Nanobody mutations against tRNA-specific adenosine deaminase

Target, tRNA-specific adenosine deaminase (possibly one domain of it): MKEKKQLKYDIAYLRIASEWSKLSYCKRKQVGAIIVRDRMIISDGYNGTPTGFENCCEDEEGLTKWFVLHAEANAISKVARSTQTCENATLYITLSPCKECSKLIHQSGIKRVVFQYGYRDTTGLEFLEKAGVVVNQIEDLG

Starting binder, a nanobody of 113 residues: QVQLQESGGGLVQAGGSLRLSCAASGNSYRINAMGWYRQAPGKEREFVAAIYTGDSTDYADSVKGRFTISRDNAKNTVYLQMNSLKPEDTAVYYCASSPSEYWGQGTQVTVSS

In silico complex, binder last:
């Protein structure tokens, strides 16, 4: 009973993260993220440049600029500027987090990550699993 | 929903081998990380082995070199191959999702002298 209800919500939140990914103006990847705590969406993000910078993620050679933020980093940063907390939250993200973002996810107090598509490099996911973060994947959202 | 069912336990003489299986059902989620834990009478549950996304593994020091965790993603099953068993390995063995969100009911392993 609880798990069937949880799955319906997880699918819904991943669909919202997918819609958020469509807002990304980055050319290489469009990633969306939603942070949920106590069944409330407390943050959102997509990959892009920081506030105050041009909406262009790639340099002249087509490489991602070093200061472009990943969707999960943007979502966590919004919480850091608010009265909310990531403690015991769930992160929903359309693409599995990289190793660099995985450190931030764990350190922010997020306890569960639900992702749709995986990278071939699983280092970030393995770090989260070893750190005690629940990691679930739902490939088919229906 | 995810349900975990252990099998393969039993009675074996010291130096023998057993292979435990943990079948996961309710495949709406892909379960990427799984582990084995054990609890002997009068002791706290302890970590035995884990297999993570990408198939990296961890083992408790007491079982390194003797136990091997593996999985078959097609069967949605995780295995614990236990070789060179000792009486100290006697315990109820549990499989669990990482970290411990879902647990099986346990299977008894008894190693006689």
């Amino acid at each position: 009973m609880k798990e069937k209800k949880q799955l319906k919500y997880d699918i819904a939140y991943l669909r919202i993260a997918s819609e958020w990914s469509k807002l990304s103006y980055c050319k290489r990847k469009q990633v969306g993220a939603i942070i949920v705590r106590d069944r409330m969406i407390i943050s959102d993000g997509y990959n892009g440049t920081p506030t105050g910078f041009e909406n262009c993620c790639e340099d002249e050679e087509g490489l991602t600029k070093w200061f472009v933020l990943h969707a999960e980093a943007n979502a966590i940063s919004k919480v850091a500027r608010s009265t909310q907390t990531c403690e015991n939250a769930t992160l929903y993200i359309t693409l599995s987090p990289c190793k660099e973002c995985s450190k931030l996810i764990h350190q922010s107090g997020i306890k569960r990550v639900v992702f749709q598509y995986g990278y071939r490099d699983t280092t970030g996911l393995e770090f989260l699993e070893k750190a005690g973060v629940v990691v679930n994947q739902i490939e088919d959202l229906g | 929903q995810v349900q975990l069912q252990e099998s393969g336990g039993g009675l074996v003489q010291a130096g023998g081998s057993l292979r435990l299986s943990c079948a996961a059902s309710g495949n709406s989620y892909r379960i990427n990380a799984m582990g084995w834990y054990r609890q002997a009478p009068g002791k706290e549950r302890e970590f035995v082995a884990a297999i993570y996304t990408g198939d990296s593994t961890d083992y408790a020091d007491s079982v390194k070199g003797r136990f091997t965790i593996s999985r078959d993603n097609a069967k949605n099953t995780v295995y614990l191959q236990m070789n060179s068993l000792k009486p100290e390995d006697t315990a109820v063995y549990y499989c669990a999702s990482s970290p411990s969100e879902y647990w099986g009911q346990g299977t008894q392993v008894t190693v006689s002298s």

The site on the target combines an N-terminal helix (Glu3, Leu7, Asp10), a later helix (Leu125, Glu126, Glu129, Lys130) and a nearby strand running from Val134 to Ile138. In the starting model, the nanobody's CDR1 loop bridges the N-terminal helix and the strand, CDR2 meets the later helix, and CDR3 lies by the start of the strand and reaches target Glu3. Numbering is sequential along each chain, with no antibody scheme applied.

All structures here are predictions, and every outcome is computed from them rather than measured. Each trial mutates the working design, meaning the best one so far, and is compared with it.

Trial 1 is S56Q, which underperforms in silico by a wide margin. Binder Ser56, in CDR2, hydrogen bonds to target Glu126, whereas the glutamine variant cannot be placed on the target with confidence. Glutamine can also donate a hydrogen bond, but its polar group sits farther from the backbone, so the short reach of serine may be what suits this spot. The starting sequence remains the working design.

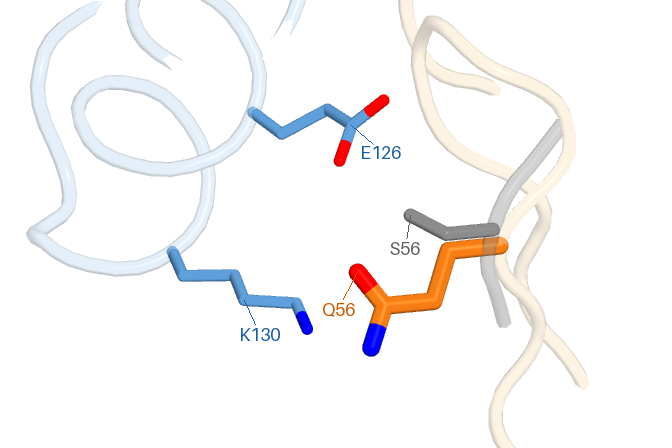
S56Q beside target Glu126 and Lys130, with the old side chain in gray, the new one in orange and target residues in blue. These views use one predicted model apiece and draw its polar contacts as dashes; the description keeps to bonds found in a majority of the models.

Trial 2, R30K+P99A, comes out ahead in the prediction. In CDR1, Lys30 keeps the arginine's packing and backbone-to-backbone hydrogen bond with target Gln137, though the salt bridge to target Glu139 is absent from this model. In CDR3, Ala99 still rests on target Gly132 and Val134 but gives up the proline's contact with Val133. These small losses do not explain the gain. Removing the proline ring might let the loop settle more comfortably, but neither mutation is tested alone. Both enter the working design.

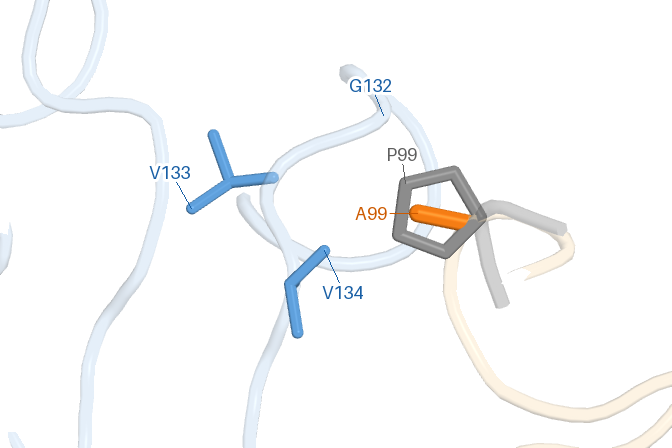
P99A next to target Gly132, Val133 and Val134.

Trial 3 makes Y29W+Y52E and is predicted to be severely damaging. Binder Tyr29 lies against target Leu7, Asp10, Asn136 and Ile138 and hydrogen bonds to Asp10, while binder Tyr52 covers target Glu129 and Lys130. With both replaced, no reliable binding arrangement emerges. Tryptophan is bulkier and lacks the hydroxyl, and glutamate brings a negative charge to an already acidic helix. Either could be responsible, and both are dropped.

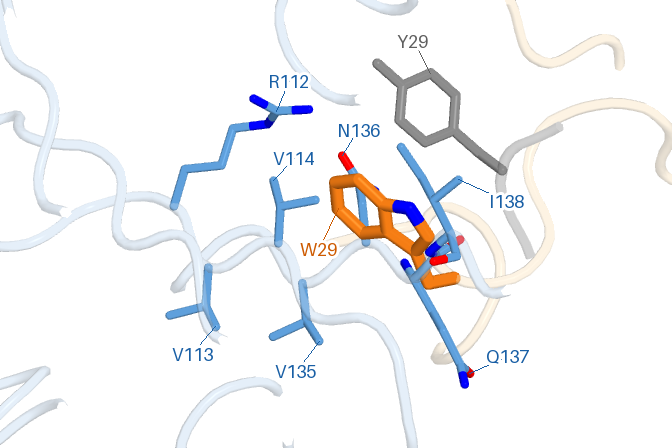
Y29W, laid onto the earlier design's pose, with target Arg112, Val113, Val114 and Val135 through Ile138.

In trial 4, A33N+D58Y falls far behind in the prediction. Binder Ala33 in CDR1 sits against target Glu129, and binder Asp58 in CDR2 only grazes target Lys130. The variant's position on the target is too uncertain to read new contacts from. Asparagine may crowd a space that fits a methyl group, though the added bulk of Tyr58 could matter too. The working design stays as it is.

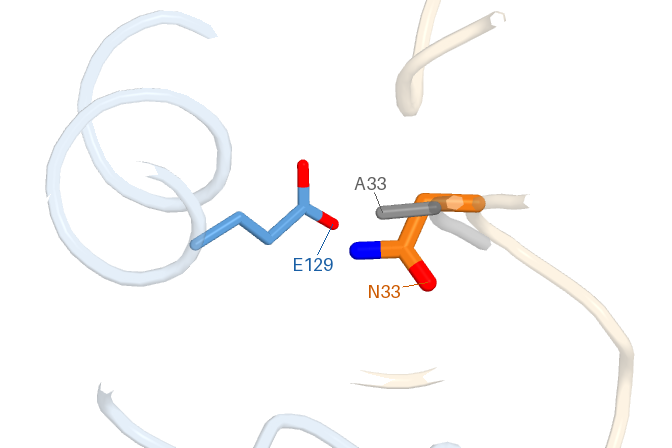
A33N beside target Glu129.

Trial 5, S28M, is predicted to be tolerated, with essentially no change. Binder Ser28 touches target Leu7, and methionine keeps that contact while extending to Ile11 on the same helix. A flexible, nonpolar side chain suits those neighbors, yet the extra contact brings no computed benefit. Serine is retained.

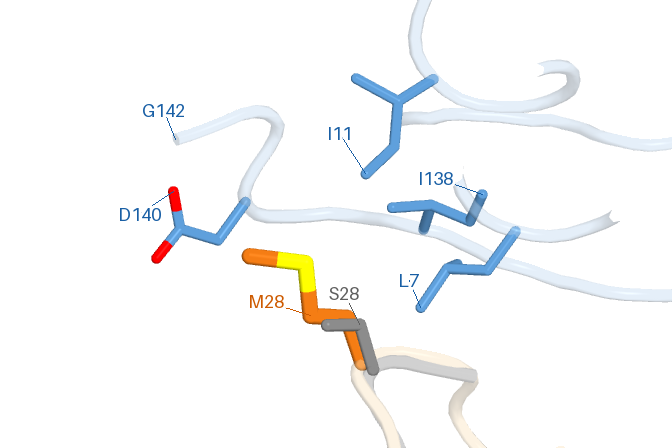
S28M with target Leu7, Ile11, Ile138, Asp140 and Gly142.

Trial 6 combines S28G+Y29L and is computed to be unfavorable. Binder Gly28 leaves target Leu7 and merely brushes Gln137 through Glu139. Leu29 still meets target Asn136 and Ile138, but loses the tyrosine's contacts with Leu7 and Asp10, including the hydrogen bond. Binder Ala99 also slips off target Gly132. The likely reading is that this part of CDR1 holds the strand but lets go of the N-terminal helix, with the share of each mutation unknown. Neither is kept.

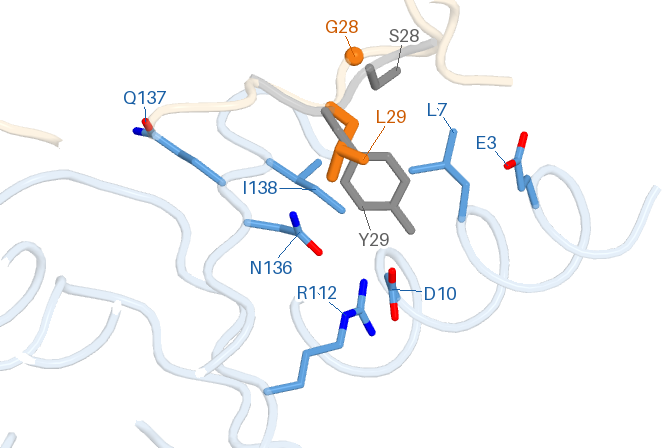
S28G+Y29L among target Glu3, Leu7, Asp10, Arg112, Asn136, Gln137 and Ile138.

Trial 7, D55G+S98Q, outperforms the working design in silico by a large margin. Binder Asp55 has no consistent partner, whereas Gly55 hydrogen bonds to target Glu126 through its backbone. Neighboring Gly54 does the same, and binder Tyr52 now rests on Glu126 too. Removing a carboxylate near this glutamate probably eases repulsion, and glycine may help the turn point its backbone NH groups at it.

In CDR3, Ser98 only skims the target, but Gln98 lies against target Glu129 and hydrogen bonds to the backbone of Glu129, Val133 and Val135. Its longer side chain ends in an amide that can both donate and accept, a good match for exposed backbone. Elsewhere, binder Asn32 gains a hydrogen bond to target Gln137, and Ala99 loses contact with target Gly132. Both mutations plausibly contribute, and both are carried forward.

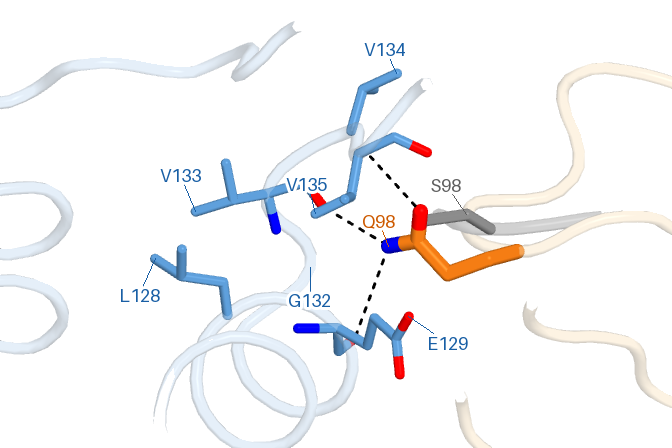
S98Q with target Leu128, Glu129, Gly132, Val133, Val134 and Val135.

Trial 8 is the single mutation Y102W, which is predicted to be advantageous. Binder Tyr102, at the end of CDR3, leans on target Glu3. Tryptophan preserves that contact and adds a hydrogen bond to the same residue. The indole offers a broad face and an NH donor, and it probably places that donor better than tyrosine places its hydroxyl. Trp102 joins the working design.

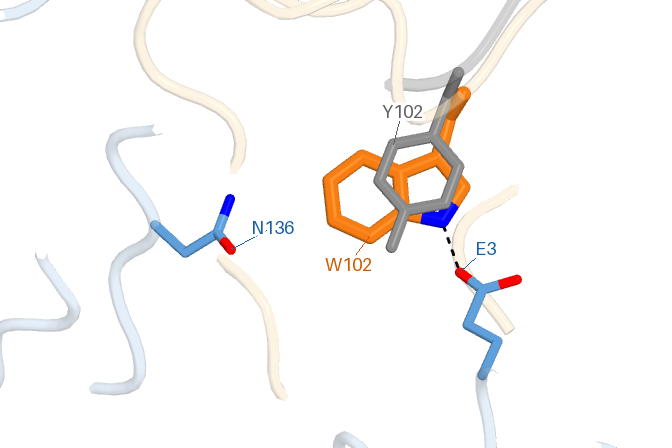
Y102W near target Glu3 and Asn136.

Trial 9, Y52A, is computed to be strongly unfavorable. The binder's tyrosine spans target Glu126, Glu129 and Lys130, while alanine reaches only Glu126. Binder Gly55 and Ser56 also lose their backbone hydrogen bonds to Glu126, and Ala99 comes off target Val134. A new contact between binder Lys30 and target Glu139 does not compensate. The ring seems both to cover the helix and to brace the CDR2 turn against it, so Tyr52 stays.

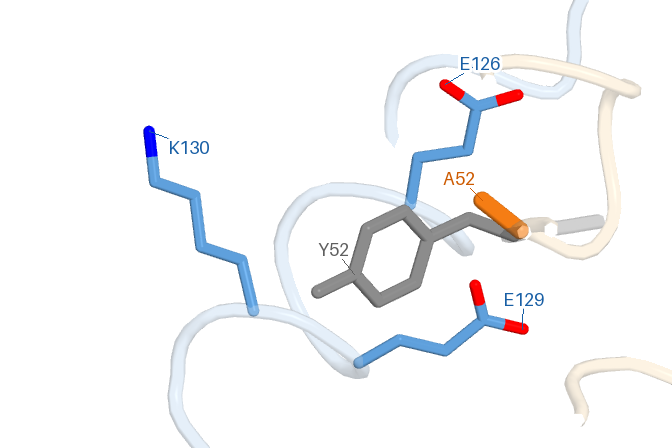
Y52A facing target Glu126, Glu129 and Lys130.

With S28K+Y29M, trial 10 comes out behind in the prediction. Binder Lys28 trades target Leu7 for contact with Asp140. Met29 retains the tyrosine's packing on target Leu7, Asn136 and Ile138, but has no hydroxyl and loses the hydrogen bond to Asp10. This suggests that filling the space is only part of the tyrosine's job, although the shift at position 28 may also carry a cost. The pair is discarded.

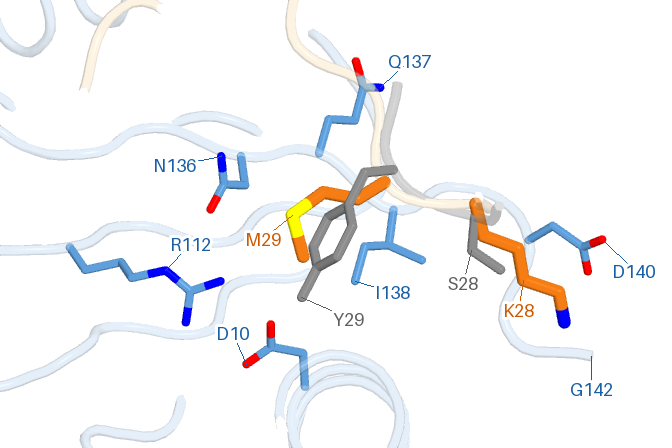
S28K+Y29M with target Asp10, Arg112, Asn136, Gln137, Ile138, Asp140 and Gly142.

Trial 11 tests S28D+Y29F and underperforms badly in silico. Binder Asp28 still touches target Leu7, but Phe29 loses both Leu7 and the hydrogen bond to Asp10, keeping Asn136 and Ile138. Contacts along the strand shift as well. Binder Lys30 stops packing on target Gln137, Asn32 moves its hydrogen bond from Gln137 to the backbone of target Val135, and Gln98 loses its own bond to that backbone. The missing hydroxyl is one plausible cause, and an added negative charge near target Asp10 and Asp140 is another. The working design is unchanged.

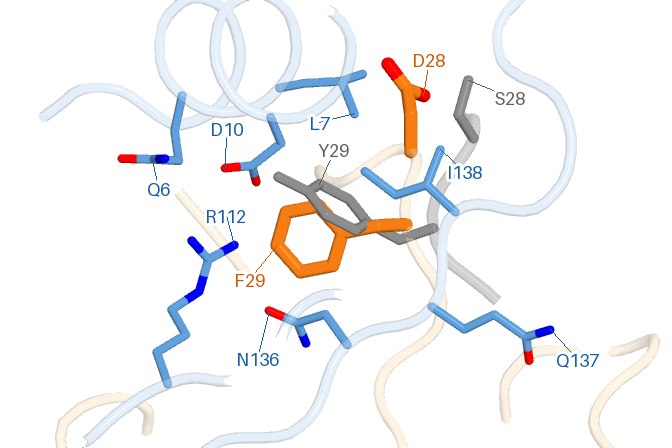
S28D+Y29F amid target Gln6, Leu7, Asp10, Arg112, Asn136, Gln137 and Ile138.

Trial 12, Y29H+G55Y, is predicted to be highly damaging. Binder His29 reproduces the tyrosine's contacts, including the hydrogen bond to target Asp10, and Tyr55 keeps the backbone bond to target Glu126. The losses appear elsewhere: binder Asn32 parts from target Gln137, Ser56 loses its backbone bond to Glu126, and Ala99 leaves target Val134. A bulky residue may distort the CDR2 turn, or the smaller histidine ring may seat CDR1 differently. Preserved contacts at the mutated positions are evidently not enough, and neither mutation is adopted.

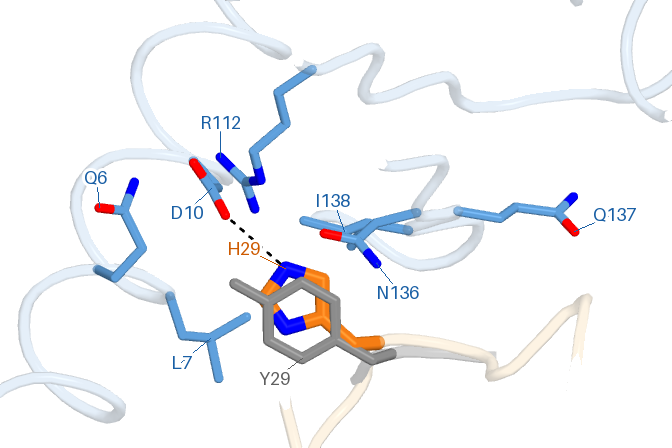
Y29H with target Gln6, Leu7, Asp10, Arg112, Asn136, Gln137 and Ile138.

In trial 13, S56G+E101R ends up far behind in the prediction. Binder Ser56 now bonds to target Glu126 through both backbone and side chain, while glycine makes only glancing contact. Binder Glu101 in CDR3 rests on target Val134 and hydrogen bonds to Asn136, whereas arginine finds no lasting partner, perhaps because target Arg112 repels it. Binder Asn32, Gln98 and Ala99 also lose their contacts with target Gln137, Val135 and Val134, respectively. With two loops disturbed, the cost cannot be assigned to one mutation, and both are set aside.

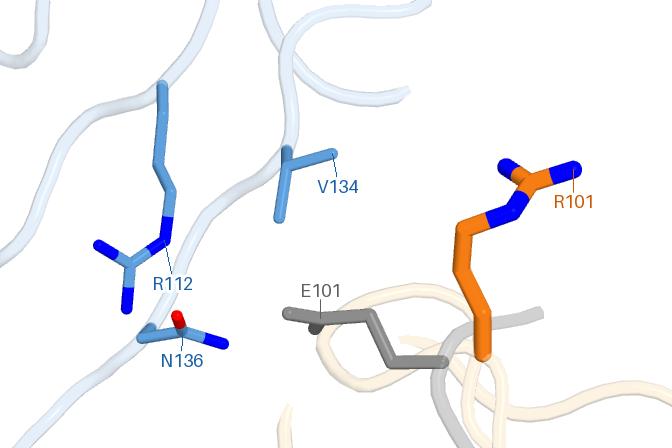
E101R near target Arg112, Val134 and Asn136.

Trial 14 introduces N27Y+G55D, computed to be very unfavorable. Binder Asn27 touches target Leu7, but tyrosine makes no stable contact. Restoring Asp55 removes that position's backbone bond to target Glu126, along with Ser56's backbone bond and Tyr52's packing there. Binder Asn32 loses its bond to target Gln137, while Tyr29 gains some packing on target Asp10. The partial reversal of trial 7 supports a preference for glycine at 55, though N27Y prevents a clean test. Asn27 and Gly55 remain.

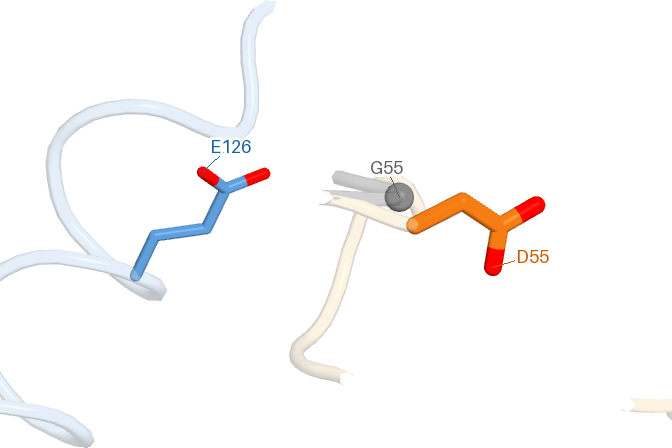
G55D beside target Glu126.

Trial 15, N27I+S56R, underperforms heavily in silico. The working design has binder Asn27 on target Leu7 and Ser56 bonded to target Glu126, but the variant yields no trustworthy placement. Arginine might seem a natural partner for glutamate, yet it is long and would also sit near target Lys130. As with glutamine, poor fit at 56 is a reasonable guess, although isoleucine at 27 may contribute. Neither is carried forward.

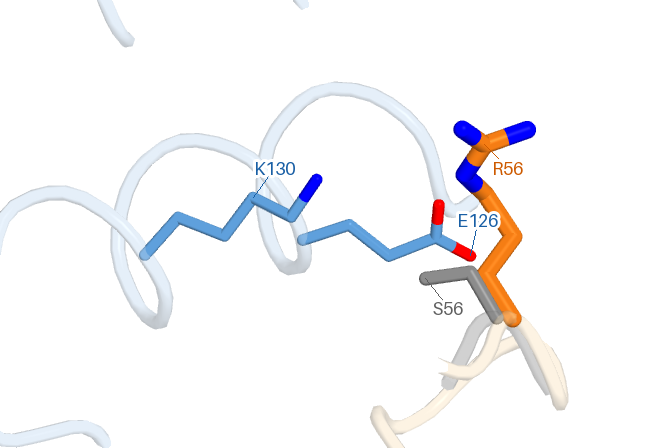
S56R next to target Glu126 and Lys130.

The best design overall is the one from trial 8, carrying R30K+D55G+S98Q+P99A+Y102W. It comes out far ahead of the starting nanobody in the prediction, and its interface is modelled with confidence. In this final model, binder Lys30 does form a salt bridge with target Glu139, so the loss seen in trial 2 may not be inherent to lysine.

Final sequence: QVQLQESGGGLVQAGGSLRLSCAASGNSYKINAMGWYRQAPGKEREFVAAIYTGGSTDYADSVKGRFTISRDNAKNTVYLQMNSLKPEDTAVYYCASQASEWWGQGTQVTVSS

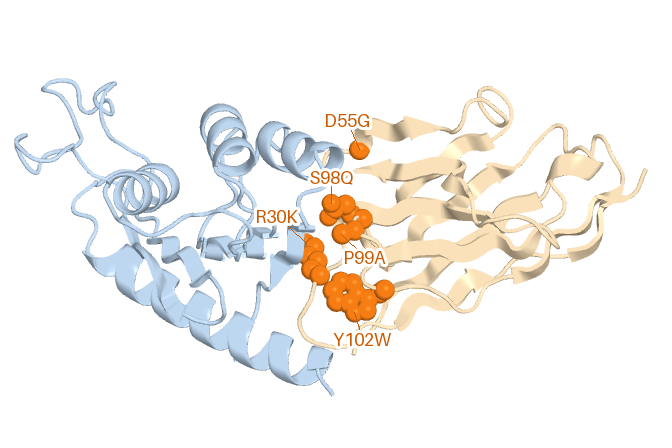
The whole final complex, with the target in pale blue, the binder in pale orange and side chains that differ from the start as orange spheres.

Against this target, the predictions favor a compact CDR2 turn that offers hydrogen bond donors to target Glu126, with glycine at binder position 55 and serine at 56. Beside it, Tyr52 covers the helix, Thr53 hydrogen bonds to target Glu129, and small Ala33 sits against that same glutamate. Along the target's strand and adjoining loop, they favor polar partners: binder Gln98 for the exposed backbone, Glu101 for Asn136, and Asn32 and the backbone of Lys30 for Gln137, with Ala99 resting on Val134. At the target's N-terminal helix, they favor binder Tyr29, which combines packing with a hydrogen bond to Asp10, and Trp102, which does likewise for Glu3.

The clearest things to avoid, according to the predictions, are trimming binder Tyr52 to alanine and lengthening Ser56. Acidic or bulky residues at 55, a positive charge at 101 and replacements for Tyr29 also look risky, though that evidence comes from paired mutations. Extra nonpolar contact at position 28 is tolerated but brings no predicted gain.